Designing an antibody against a TNase-like domain protein

How does an antibody grip a surface where positive charges, negative charges and hydrocarbon side chains lie close together? That is the problem posed by this site on a TNase-like domain-containing protein from Alphaproteobacteria, where a helix bearing arginines and leucines adjoins acidic loops. Every structure and binding effect described here is computed, not measured.

Target sequence: MGRGTCVIDGDTIIVEREHIRIANIDAPEIGHPKCDAERRLGLVAKRRLAALMASGEIEISRGDPVNGRKKDRYGRTLATIYVDGIDVGETLVGEELARPWRGRREPWCN

Starting antibody Fv: VH: QVQLVQSGAEVKKPGASVKVSCKAFGYNFTFHSMHWVRQAPGQGLEWVGWISPKSGKTNYAQKFQGRVTMTRDTSISTAYMELSRLRSDDTAVYYCARAGKKPGVFGIWGQGTMVTVSS VL: DIQMTQSPSSVSASVGDRVTIACRASESINRLLNWYQQRPGKAPQLLIYAARRLQSGVPSRFSGSGSGTDFTLTINSLQPEDFATYYCQQYDDSTLTFGGGTKLEIK

Residues are numbered sequentially along each chain, not by an antibody scheme, and antibody residues are marked heavy or light. Each round makes one swap in the baseline, the best design so far.

Problem. What happens with heavy Ser55→Thr, in CDR-H2?

Solution. Predicted binding is greatly reduced, and the starting design remains the baseline. The serine rests against target Glu57, in a loop. With threonine, the complex cannot be modelled reliably, so there are no new contacts to compare. One possible reading is that this spot has no room for a branched side chain, even one that keeps the hydroxyl.

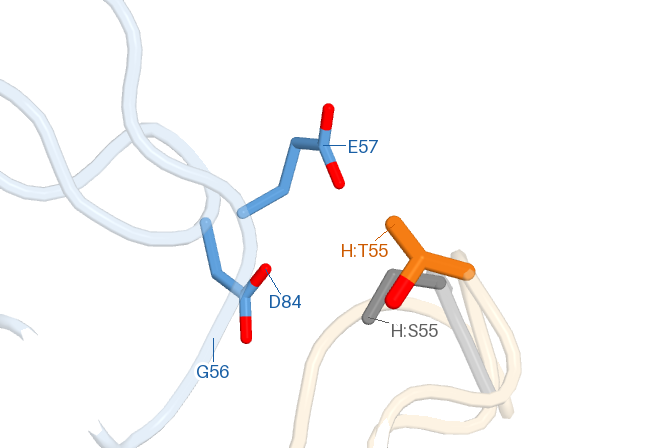
Heavy Ser55→Thr, with the old side chain in gray, the new one in orange, and target Gly56, Glu57 and Asp84 in blue. The close-ups each come from a single predicted structure, whose polar contacts are dashed; the text follows the consensus of the predictions, so the two can differ.

Problem. How does light Asn30→Tyr, in CDR-L1, fare?

Solution. Predicted affinity increases, and the swap joins the baseline. Asparagine lies against target Leu41 and Leu97. Tyrosine keeps both contacts and also reaches target Glu96, packing against it and forming a hydrogen bond, while light Arg53 gains a salt bridge to the same glutamate. An aromatic ring with a polar tip plausibly suits a patch where leucines border polar groups.

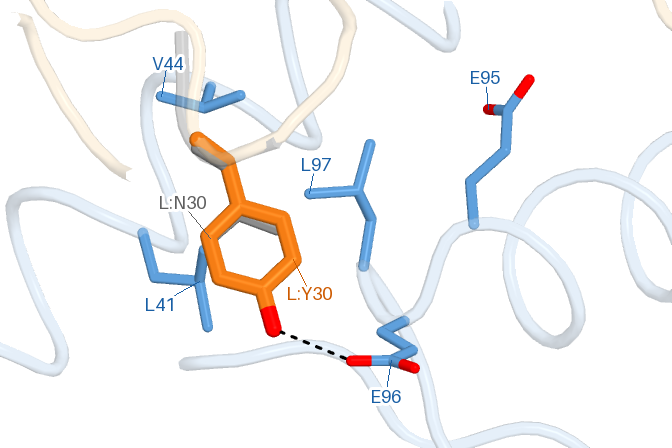
Light Asn30→Tyr with target Leu41, Val44, Glu95, Glu96 and Leu97.

Problem. What follows from light Asp92→Leu, in CDR-L3?

Solution. Predicted binding is greatly improved, and this design becomes the baseline. Aspartate sits against target Arg47 and forms a salt bridge with it. Leucine gives up the charge but packs against both target Arg47 and Arg48, and neighbouring light Asp93 takes over the salt bridge. Elsewhere, heavy Pro103 gains contact with target Thr91, and light Ser28 loses its backbone hydrogen bond to target Arg47.

Arginine has a hydrocarbon stem as well as a charged tip. The gain may come from serving both, with leucine covering the stems while an adjacent acid pairs with the charge.

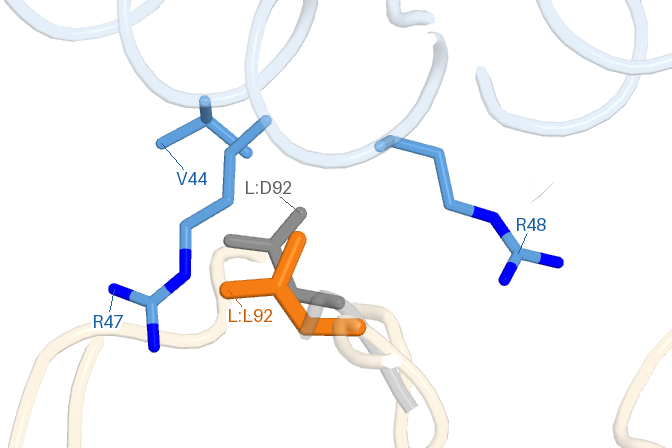
Light Asp92→Leu with target Val44, Arg47 and Arg48.

Problem. What does light Arg52→Leu do in CDR-L2?

Solution. Predicted binding is essentially unchanged, so the baseline stands. The arginine forms a salt bridge with target Glu96 in the starting design but only grazes it in the current baseline. Leucine makes no consistent target contact, although light Leu92 picks up target Val44. The arginine seems to contribute little by this stage.

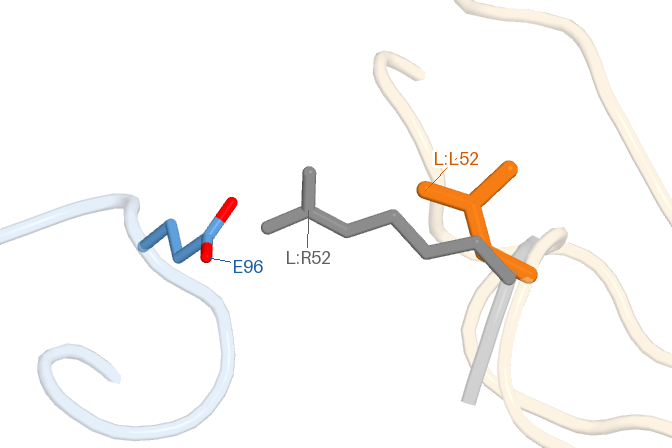
Light Arg52→Leu with target Glu96.

Problem. How does heavy Lys57→Arg, in CDR-H2, compare with the baseline?

Solution. Predicted affinity stays about level, and lysine is kept. It hydrogen-bonds to the backbone of target Ala54 and lies against target Gly56, whereas arginine rests on target Met1. The charge is conserved, and one set of contacts apparently offsets the other.

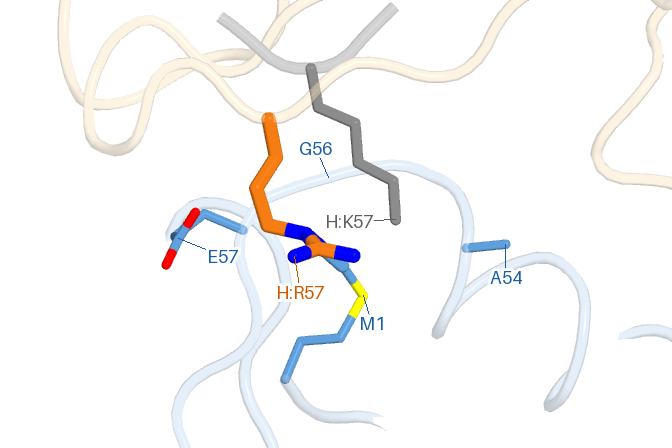
Heavy Lys57→Arg with target Met1, Ala54, Gly56 and Glu57.

Problem. What is the effect of light Asp93→Arg, in CDR-L3?

Solution. The swap is expected to reduce affinity and is not kept. Aspartate's salt bridge to target Arg47 gives way to a positive charge beside that same arginine, so repulsion is the likely cost. Other contacts shift without making up for it: heavy Ser33 replaces heavy Ser52 as a hydrogen-bond partner of target Asp84, heavy Ser55 bonds to target Glu57, and light Tyr91 settles against target Arg48.

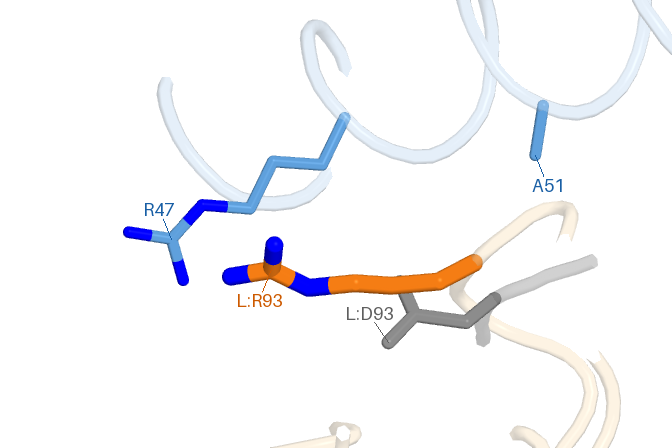
Light Asp93→Arg with target Arg47 and Ala51.

Problem. In the same loop, what comes of light Tyr91→Arg?

Solution. Predicted affinity decreases, and tyrosine stays. Both residues hydrogen-bond through their backbone to target Arg48. The new arginine adds a salt bridge to target Glu95 but also brings its charge close to target Arg48. That repulsion, the loss of tyrosine's particular fit, or both may outweigh the new pairing.

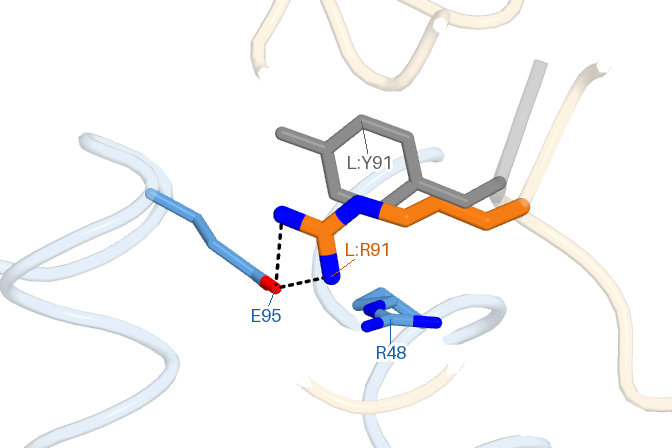
Light Tyr91→Arg with target Arg48 and Glu95.

Problem. Where does heavy Ser52→Gly, in CDR-H2, leave the design?

Solution. Predicted binding is about the same, and the baseline holds. Serine hydrogen-bonds to target Asp84, while glycine, with no side chain, only brushes it. This bond appears dispensable, perhaps because water can satisfy the aspartate just as well.

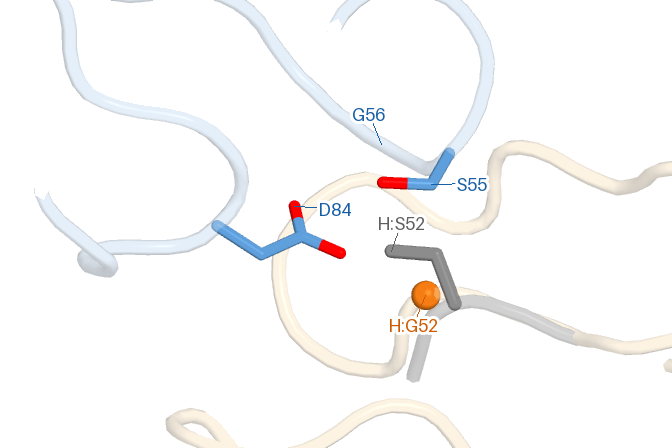
Heavy Ser52→Gly with target Ser55, Gly56 and Asp84.

Problem. What happens with light Tyr91→Trp, in CDR-L3?

Solution. Predicted binding is reduced, so the swap is dropped. The backbone hydrogen bond to target Arg48 survives, and heavy Lys54 gains contact with target Asp84, so the contacts do not explain the loss. Since both arginine and tryptophan fall short, tyrosine's size and shape may matter here.

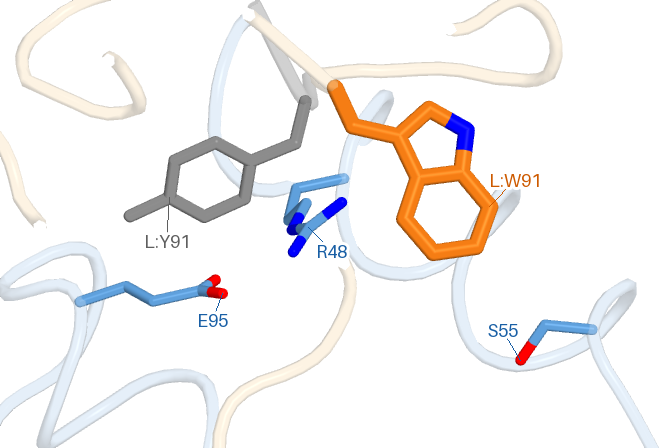
Light Tyr91→Trp with target Arg48, Ser55 and Glu95.

Problem. How does the design respond to light Leu32→Arg, in CDR-L1?

Solution. Predicted affinity decreases sharply, and leucine is retained. It nestles against target Arg48 and Glu95, whereas the arginine variant yields no trustworthy model of the complex. A compact, neutral side chain can lie beside both charges, and a longer, positive one may crowd the site or repel target Arg48.

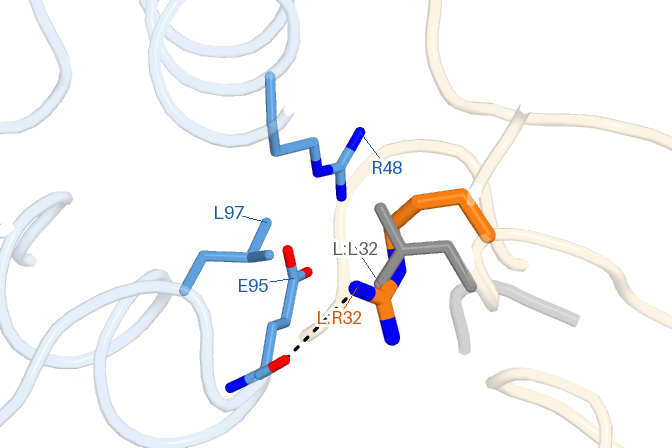
Light Leu32→Arg with target Arg48, Glu95 and Leu97.

Problem. What does heavy Lys54→His do in CDR-H2?

Solution. This round leaves predicted binding roughly unchanged, and the baseline stays. Lysine skims target Glu57, Glu59 and Asp84, while histidine packs against target Asp84. Neither a loosely held charge nor a small ring seems to have the advantage at this acidic patch.

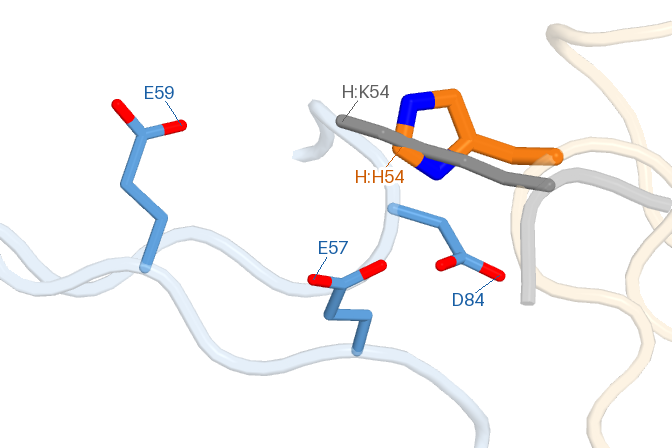
Heavy Lys54→His with target Glu57, Glu59 and Asp84.

Problem. What follows from light Asp93→Leu, in CDR-L3?

Solution. Predicted affinity hardly moves, and aspartate is kept. The salt bridge to target Arg47 disappears, and leucine makes only glancing contact with target Arg47 and Ala51. Heavy Ser33 gains a hydrogen bond to target Asp84. Set beside the arginine swap at this position, the result suggests that avoiding a positive charge matters more than keeping the salt bridge.

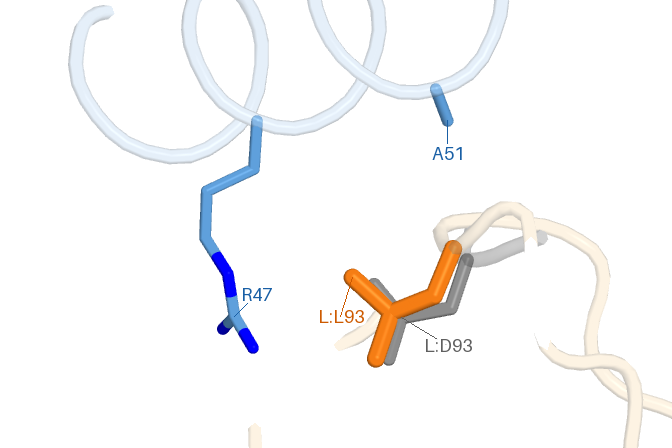
Light Asp93→Leu with target Arg47 and Ala51.

Problem. How does light Arg31→Lys, in CDR-L1, fare?

Solution. The swap is expected to enhance affinity, and it enters the baseline. Both side chains form a salt bridge with target Glu96, so the local contact does not explain the gain. Across the interface, heavy Ser33 gains backbone and side-chain hydrogen bonds to target Asp84, and heavy Trp50 gains one to the backbone of target Ala54.

In exchange, heavy Ser52 loses its bond to target Asp84, heavy Pro103 leaves target Thr91, and light Tyr30 no longer packs against target Glu96. The smaller lysine may let the whole antibody seat itself differently.

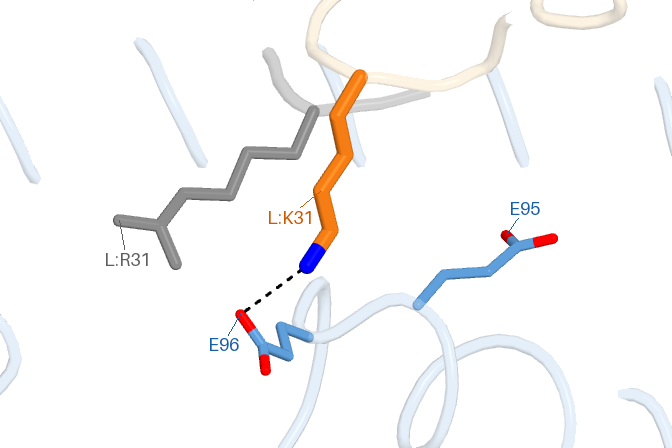
Light Arg31→Lys with target Glu95 and Glu96.

Problem. What is the effect of heavy His32→Lys, in CDR-H1?

Solution. Predicted binding is effectively unchanged, and histidine remains. It has only a marginal contact with target Asp84, and lysine is just as tentative with target Asp84 and Ile86. A positive charge near an acid does not necessarily form a salt bridge.

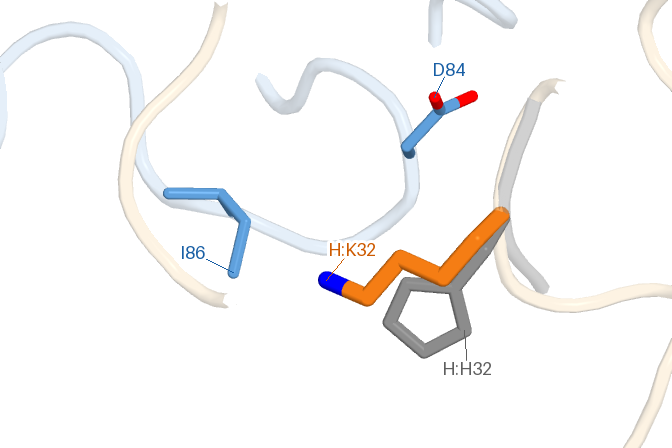
Heavy His32→Lys with target Asp84 and Ile86.

Problem. What comes of heavy Lys101→Asn, in CDR-H3?

Solution. Predicted affinity is much the same, and the baseline stands. Either side chain only grazes target Ile86, which probably explains why the change in length and charge matters so little.

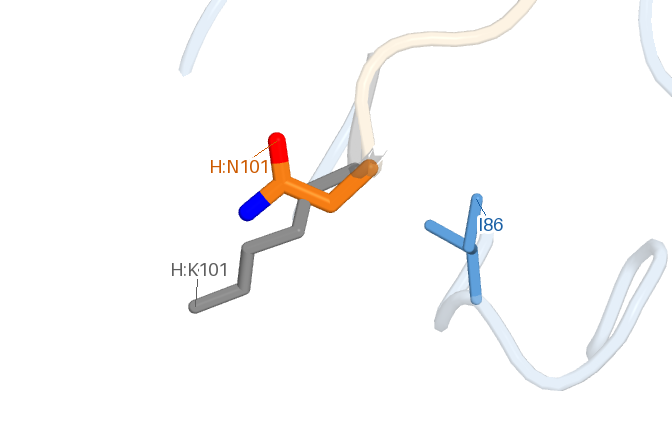
Heavy Lys101→Asn with target Ile86.

The best design overall carries light Asn30→Tyr + Arg31→Lys + Asp92→Leu. Its predicted binding is greatly improved over the start, and its interface is modelled with confidence.

Final antibody Fv: VH: QVQLVQSGAEVKKPGASVKVSCKAFGYNFTFHSMHWVRQAPGQGLEWVGWISPKSGKTNYAQKFQGRVTMTRDTSISTAYMELSRLRSDDTAVYYCARAGKKPGVFGIWGQGTMVTVSS VL: DIQMTQSPSSVSASVGDRVTIACRASESIYKLLNWYQQRPGKAPQLLIYAARRLQSGVPSRFSGSGSGTDFTLTINSLQPEDFATYYCQQYLDSTLTFGGGTKLEIK

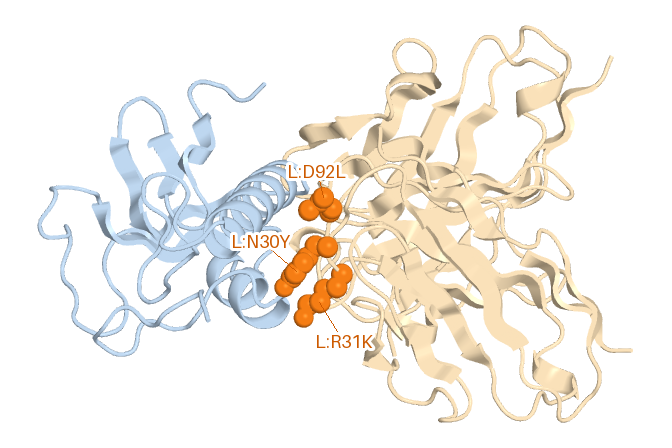
The final complex, with the target in pale blue, the antibody in pale orange and the side chains that differ from the start as orange spheres.

The predictions favor a light chain that surrounds target Arg47 and Arg48 with neutral packing from light Leu32, Tyr91 and Leu92, leaving light Glu27 and Asp93 to pair with the charge of target Arg47. Nearby, they favor tyrosine at light position 30, against target Leu41, Val44 and Leu97, and lysine over arginine at light position 31, facing target Glu96.

On the other side of the modelled interface, heavy Trp50 and Pro103 supply packing and hydrogen bonds, while the small hydroxyl side chains of heavy Ser33 and Ser55 bond to target Asp84 and Glu57, respectively. Light position 52 and heavy positions 32, 52, 54, 57 and 101 tolerate the swaps tried, without benefit. The predictions argue against arginine at light positions 32, 91 and 93, beside the target's own arginines, and against the added bulk of tryptophan at light position 91 or threonine at heavy position 55.